Student: How can a nanobody grip a site where small nonpolar side chains lie among amides and charges?

Tutor: It has to cover the nonpolar parts while offering partners to any polar groups it takes away from water. That is the problem on this target, an ArsR-family DNA-binding transcriptional regulator from Alphaproteobacteria. The structures and binding effects here are a prediction model's presumably sensible guesses, and none is measured.

Student: The target sequence is: MELELAARQLEALGNLTRLRVYRTLARAGRDGLPVGALQQRIDVPASTLSHHLHRLIQTGLVAQERQATTLVCRAVDPAMNALIGFLAEGGHRKWSAGPGSVSA

The starting nanobody is: EVKLVESGGGLVQPGGSLRLSCAASGFTFSTAIMAWYRQTPGKQRDLVADITPGGSTFYGDSVKGRFTISRDNTKNTVYLQMNSLKPEDTAVYYCTAIYYESDGGGLAYISWGQGTQVTVSS

The predicted pose of the binder on its target:
């Protein structure tokens, strides 16, 4: 995981609406949701949702595919797993931040 | 042209083993996240395992400890070693690539293979 990519992914997730979108798609399961169903759950205008989805898609955290007459959105779990693994690399930070702190 | 060609599926008895392979071409394999998904009839696809370019792995709870994902960047191939197979592992297994082929901005693409059938008969 490149630091620059991770930063872009975190920036994309660092918005209340985009975080709600991502979590909704992750909870919807493996094949995601039609964009209409996602819009209903997020309760924002279609143009607003489209803008936020585009930001997430550019980072690989969300994918969108046309299935017949609908656009289906889904969370891209391998991309999220890679981001989480990158942030957790080194596991426990060696906290020596203040007197009285104990790292386990 | 992105291609993902799975092989190694088949029929096996419970407790048995299989090794799946996925030969990849048409993108920079060494920087891609590779994954295996599986799908049973009438159900959605489940993430089985994924592996980063650097070799970090993730496993679904139902396969952790029994399955091992690995990659060979010199052969552009990802593998899934499946041990202690159970009837519930019966599914079509799909190779998946998440890759960044644009020269800018972190644009991501997802490609799927055609799938290979794994059947664990009891």
């Amino acid at each position: 995981m490149e630091l620059e990519l991770a930063a872009r992914q975190l920036e994309a997730l660092g918005n209340l609406t985009r975080l709600r979108v991502y979590r909704t798609l992750a909870r919807a399961g493996r094949d995601g949701l039609p964009v209409g169903a996602l819009q209903q759950r997020i309760d924002v205008p279609a143009s607003t949702l489209s803008h936020h989805l585009h930001r997430l898609i550019q980072t690989g955290l969300v994918a969108q595919e046309r299935q017949a007459t609908t656009l289906v959105c889904r969370a891209v779990d391998p991309a999220m797993n890679a981001l989480i693994g990158f942030l957790a690399e080194g596991g426990h930070r060696k906290w020596s931040a203040g007197p009285g702190s104990v790292s386990a | 042209e992105v291609k993902l060609v799975e092989s190694g599926g088949g029929l096996v008895q419970p407790g048995g083993s299989l090794r799946l392979s996925c030969a990849a071409s048409g993108f920079t394999f060494s920087t891609a996240i590779m994954a295996w998904y599986r799908q049973t009839p009438g159900k959605q696809r489940d993430l089985v395992a994924d592996i980063t370019p650097g070799g970090s792995t993730f496993y679904g709870d139902s396969v952790k400890g029994r399955f091992t994902i690995s990659r060979d960047n010199t052969k552009n191939t990802v593998y899934l070693q499946m041990n202690s197979l159970k009837p519930e592992d019966t599914a079509v297994y799909y190779c998946t690539a998440i890759y960044y082929e644009s020269d800018g901005g972190g644009l991501a693409y997802i490609s799927w293979g055609q799938g290979t059938q794994v059947t664990v008969s009891s």

Where do they meet?

Tutor: Mostly around target Pro78, which binder Ile33, Ala35, Tyr37, Leu47, Asp50 and Ile98 surround. The binder's framework also reaches target Arg30, and its CDR2 loop meets target Asn81 and Ala82. Each variant is built on and compared with the template, the best design so far.

Student: What does T31S do?

Tutor: The ranking is essentially unchanged, so the template stays. Neither threonine nor serine at this CDR1 position keeps a lasting contact with the target.

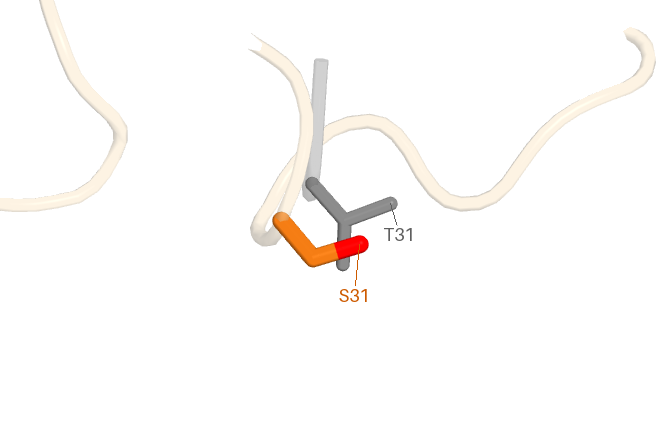
T31S has no target residue near enough to draw; close-ups show old side chains in gray, new ones in orange and target residues in blue. The close-ups each come from a single predicted structure, whose polar contacts are dashed; the text follows the consensus of the predictions, so the two can differ.

Student: And G106A, in CDR3?

Tutor: It ranks worse. Binder Gly106 grazes target Arg8 and Gln58, whereas alanine brushes only Gln58, and the nanobody shifts. The loop may need glycine's backbone freedom.

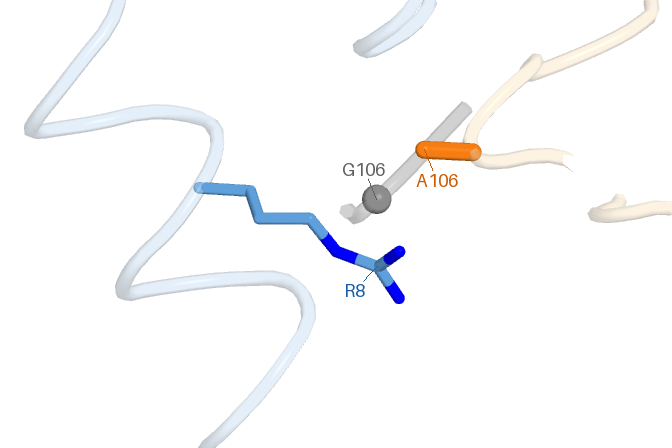
G106A near target Arg8, with the old binder laid onto the new pose.

Student: What about I98V/I110L, also in CDR3?

Tutor: Predicted affinity is higher, and this becomes the template. Binder position 98 moves from target Pro78 to Val76, while position 110 leaves Val76 for a backbone-to-backbone hydrogen bond with target Gln64. As the nanobody resettles, its Tyr100 rests against target Gln58 and bonds to that backbone, though some contacts go, including binder Tyr37 with target Pro78. The gain may come from this new seating, and neither substitution can be credited alone.

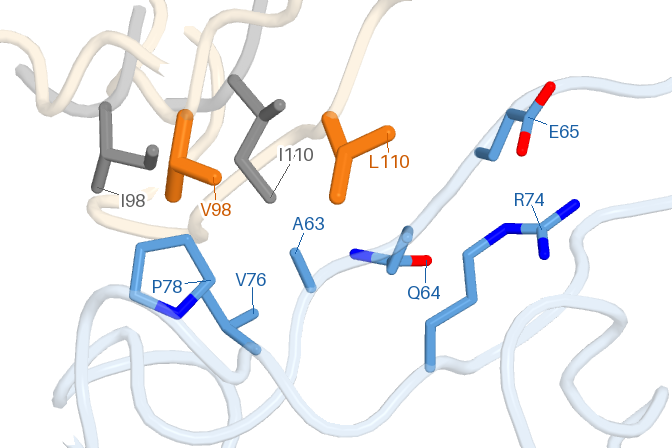
I98V/I110L with target residues including Gln64, Val76 and Pro78.

Student: How does Y109L fare?

Tutor: It ranks far worse. Binder Tyr109 in CDR3 lies against target Gln64, and with leucine the nanobody has no reliable placement. A flat ring probably covers that glutamine better than a branched chain can.

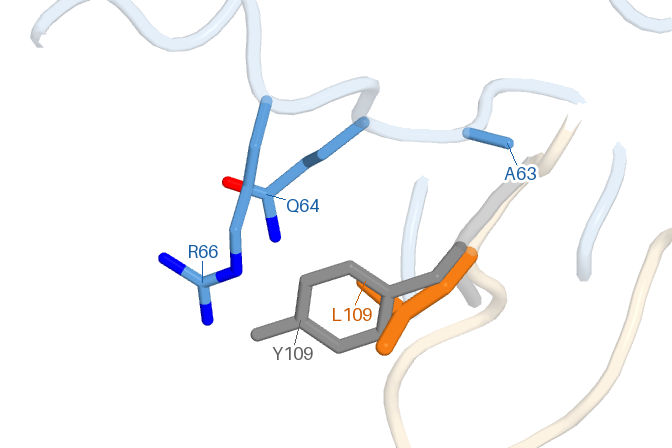
Y109L laid onto the earlier pose, beside target Ala63, Gln64 and Arg66.

Student: And F58Y/Y109L?

Tutor: The predicted effect is strongly negative. In the template, binder Phe58 in CDR2 touches target Asn81 and binder Tyr109 touches target Gln64, but this variant cannot be placed with confidence. Y109L does that alone, so we learn little about F58Y.

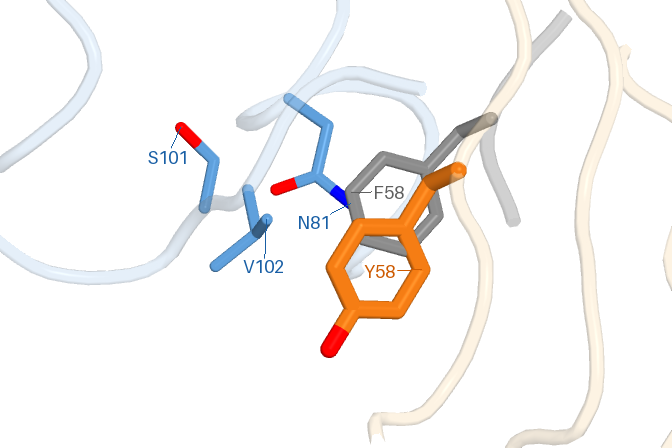
F58Y with target Asn81, Ser101 and Val102.

Student: What happens with S56K/L110D?

Tutor: Predicted affinity is much lower, and no dependable pose emerges. Binder Ser56 in CDR2 has no regular partner, while Leu110 bonds to target Gln64 through its backbone. Aspartate has the same backbone, so its charge may be the trouble, but the lysine could also contribute.

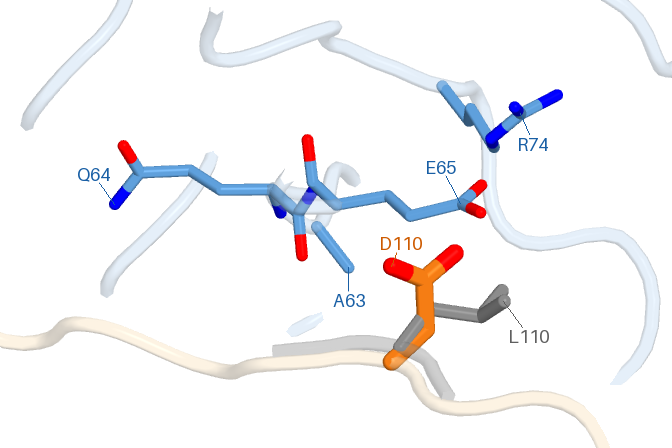
L110D laid onto the earlier pose, near target Gln64, Glu65 and Arg74.

Student: What does F58H bring?

Tutor: It ranks better and is carried forward. Binder His58 keeps phenylalanine's contact with target Asn81 and adds a hydrogen bond to it. A ring with polar nitrogens plausibly suits an amide neighbor better than a pure hydrocarbon does.

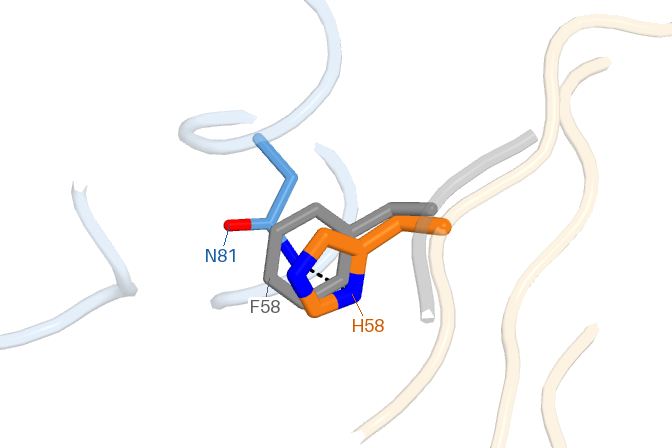
F58H beside target Asn81.

Student: And A108G, in CDR3?

Tutor: It is expected to hurt greatly. Binder Ala108 makes backbone hydrogen bonds with target Ile57 and Gln64 and nestles against Ile57 and Ala63. Glycine only skims the surface, and binder Tyr100 loses target Gln58, despite added packing around target Pro78. The methyl group probably both fills a small space and steadies the loop for backbone pairing.

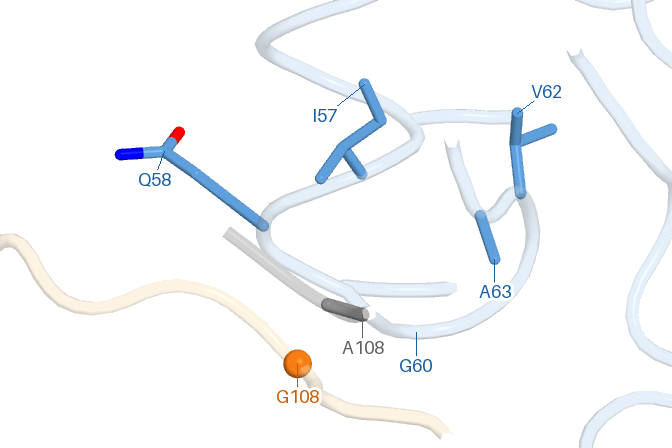
A108G with target residues including Ile57, Gln58 and Ala63.

Student: What about Y100F/A108V?

Tutor: That variant ranks far worse. Binder Tyr100 bonds to the backbone of target Gln58, Thr59 and Gly60, where a helix ends. Phenylalanine lacks the hydroxyl and, in a shifted pose, lies against target Met1, Leu5 and Arg8. Binder Val108 pairs with the backbone of target Gln58 instead of Ile57 and Gln64. Either the missing hydroxyl or valine's bulk could put the loop out of register.

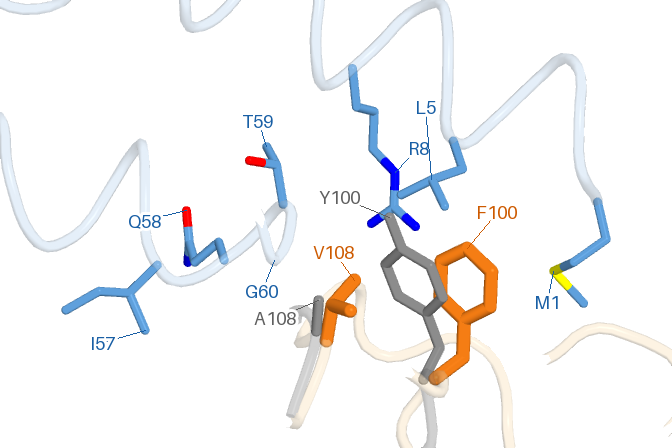
Y100F/A108V near target Met1, Leu5, Arg8 and Ile57 through Gly60, with the old binder laid onto the new pose.

Student: How about Y100N/G106S?

Tutor: The predicted effect is negative. Binder Asn100 keeps none of tyrosine's contacts, perhaps because it is too short, although polar. Binder Ser106 is only marginally in contact, much like glycine, but its share of the loss is unknown.

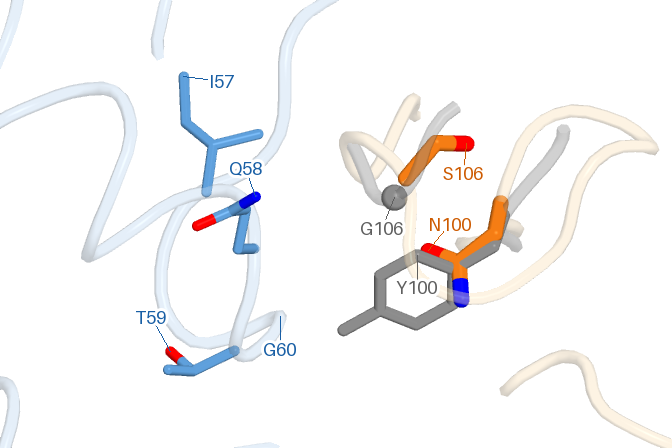
Y100N/G106S with target Ile57 through Gly60.

Student: And A108G/Y109A?

Tutor: Predicted affinity is far lower. Binder Gly108 keeps the backbone bond to target Ile57 but loses the one to Gln64, along with alanine's packing. Binder Ala109 no longer covers target Gln64. A108G already has a large predicted cost, so the cost of removing the ring cannot be separated.

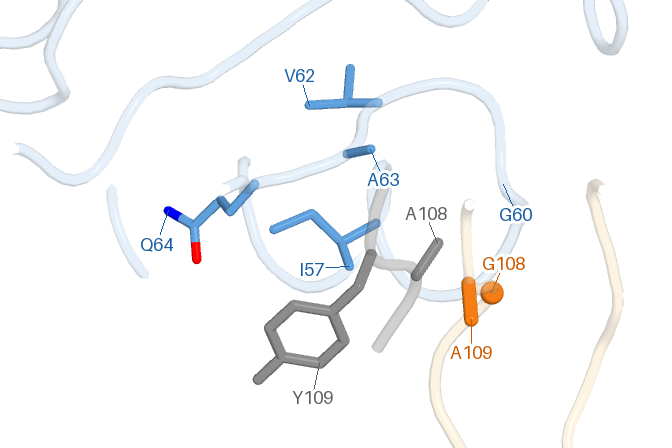
A108G/Y109A with target residues including Ile57, Ala63 and Gln64.

Student: What does H58Q/Y109K do?

Tutor: It ranks much worse, with no trustworthy placement. The binder trades the rings lying on target Asn81 and Gln64 for flexible chains. That fits a preference for a ring at binder position 109, though either substitution may contribute.

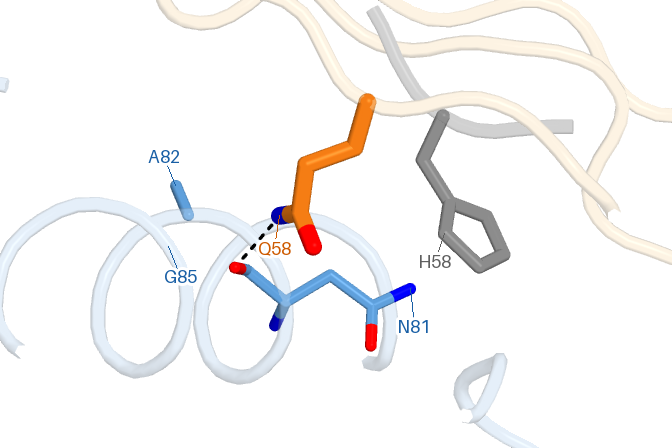
H58Q with target Asn81, Ala82 and Gly85.

Student: And T52S/H58F, both in CDR2?

Tutor: The pair is expected to hurt a great deal. Binder Ser52 sits more closely on target Ala82 than threonine does, but Phe58 cannot hydrogen-bond to target Asn81, and binder Tyr100 stops packing against target Gln58. Undoing F58H probably explains part of the drop, though perhaps not its full size.

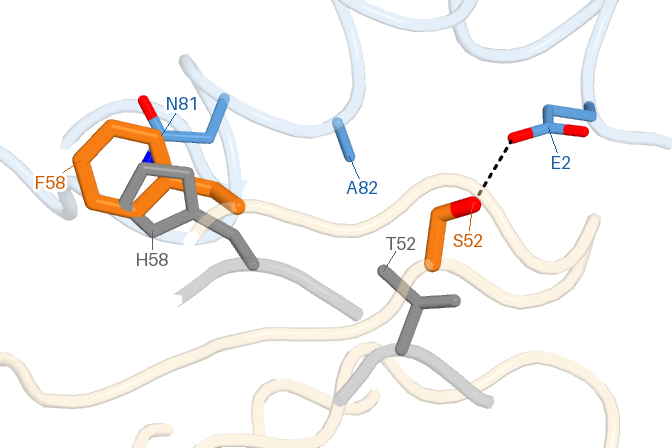
T52S/H58F with target Glu2, Asn81 and Ala82.

Student: What about T52Q/Y109F?

Tutor: The predicted effect is positive, and both substitutions enter the template. Where binder Thr52 hardly reaches target Ala82, the longer Gln52 rests on it and bonds to the backbone of target Pro78. Binder Phe109 keeps target Gln64 and adds Arg66, so the hydroxyl seems dispensable here. Binder Arg45 and Leu110 also gain contact with target Arg30 and Arg74, respectively. Which substitution matters more is unresolved.

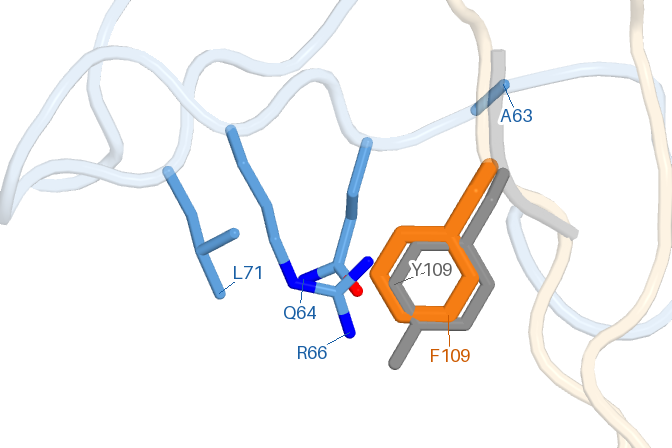
Y109F with target Ala63, Gln64, Arg66 and Leu71.

Student: How does A35L/Y100V compare?

Tutor: It ranks far worse. Binder Leu35 in CDR1 makes fuller contact with target Pro78 than alanine does, but binder Leu47 loses that proline and His58 loses its bond to target Asn81. Binder Val100 gives up tyrosine's bonds to target Gln58 and Gly60. Both crowding near the proline and the missing tyrosine are plausible causes.

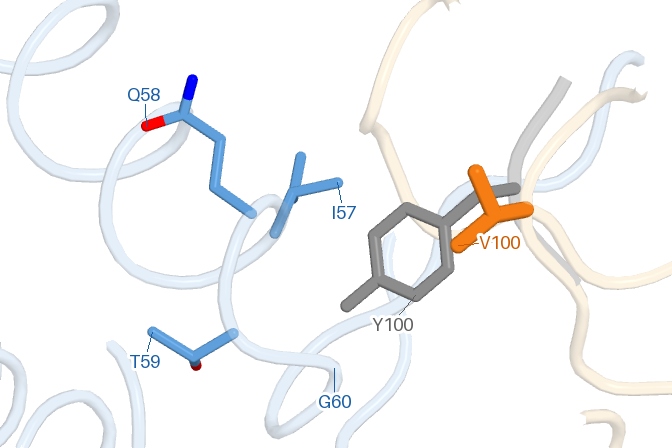
Y100V with target Ile57 through Gly60.

Student: And L107I/F109Y, in CDR3?

Tutor: Predicted affinity is much lower. Binder Leu107 spans target His54 and Ile57, while isoleucine reaches only Ile57. Binder Tyr109 keeps target Gln64 but loses Arg66. The salt bridge from binder Glu101 to that arginine also goes, as does the backbone bond from binder Ala108 to target Ile57. Earlier templates accommodate Tyr109, which casts suspicion on isoleucine's branching without isolating it.

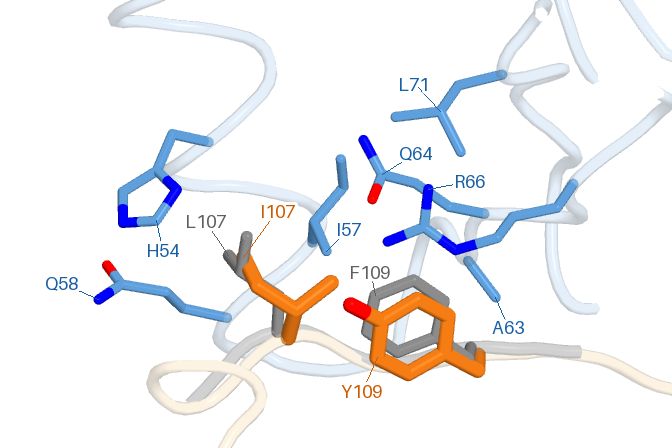
L107I/F109Y with target residues including His54, Ile57, Gln64 and Arg66.

Student: What happens with Y59M/L107A?

Tutor: It ranks worse. Binder position 59 in CDR2 has no persistent target contact with either side chain. Binder Ala107 only brushes target Ile57 and Gln64, so losing leucine's cover of the helix is the likelier cause, though an indirect effect of methionine remains possible.

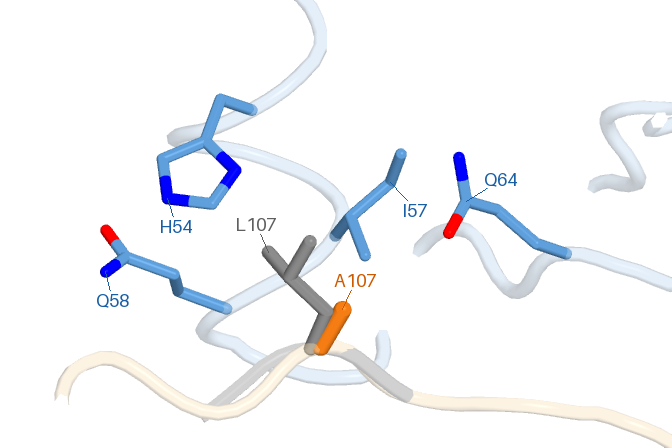
L107A with target His54, Ile57, Gln58 and Gln64.

Student: Which design is best overall?

Tutor: The one carrying T52Q/F58H/I98V/Y109F/I110L. It ranks far better than the start, and its interface is predicted with confidence. Its sequence is: EVKLVESGGGLVQPGGSLRLSCAASGFTFSTAIMAWYRQTPGKQRDLVADIQPGGSTHYGDSVKGRFTISRDNTKNTVYLQMNSLKPEDTAVYYCTAVYYESDGGGLAFLSWGQGTQVTVSS

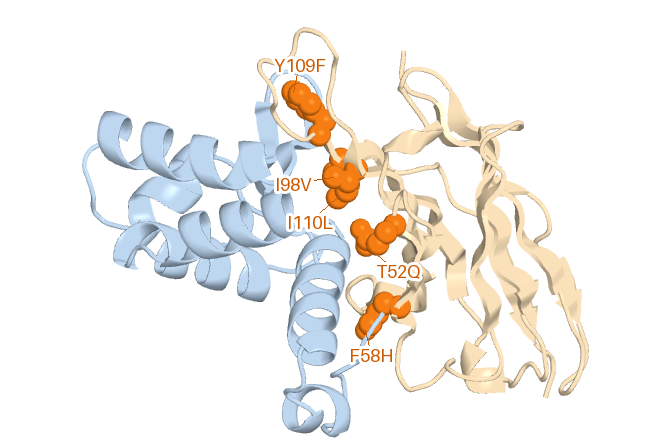
The final complex, with the target pale blue, the binder pale orange and the side chains that differ from the start as orange spheres.

Student: So what does this target want from a binder?

Tutor: The predictions favor a CDR3 that pairs its backbone with target Ile57 and Gln64, using a small alanine at binder position 108 and a leucine at 110. Around them, they favor binder Tyr100 reaching the backbone at the helix end, Leu107 covering target His54 and Ile57, an aromatic ring at binder 109 over target Gln64, and a compact binder Val98 on target Val76. In CDR2, they favor His58 as a hydrogen-bonding ring for target Asn81 and, less certainly, binder Gln52 reaching the backbone of target Pro78.

They disfavor glycine at binder position 108, leucine at 109 and alanine at 106. From paired substitutions only, they also argue against replacing binder Tyr100 or Leu107, adding bulk at 35 or 108, and placing a charge at 109 or 110.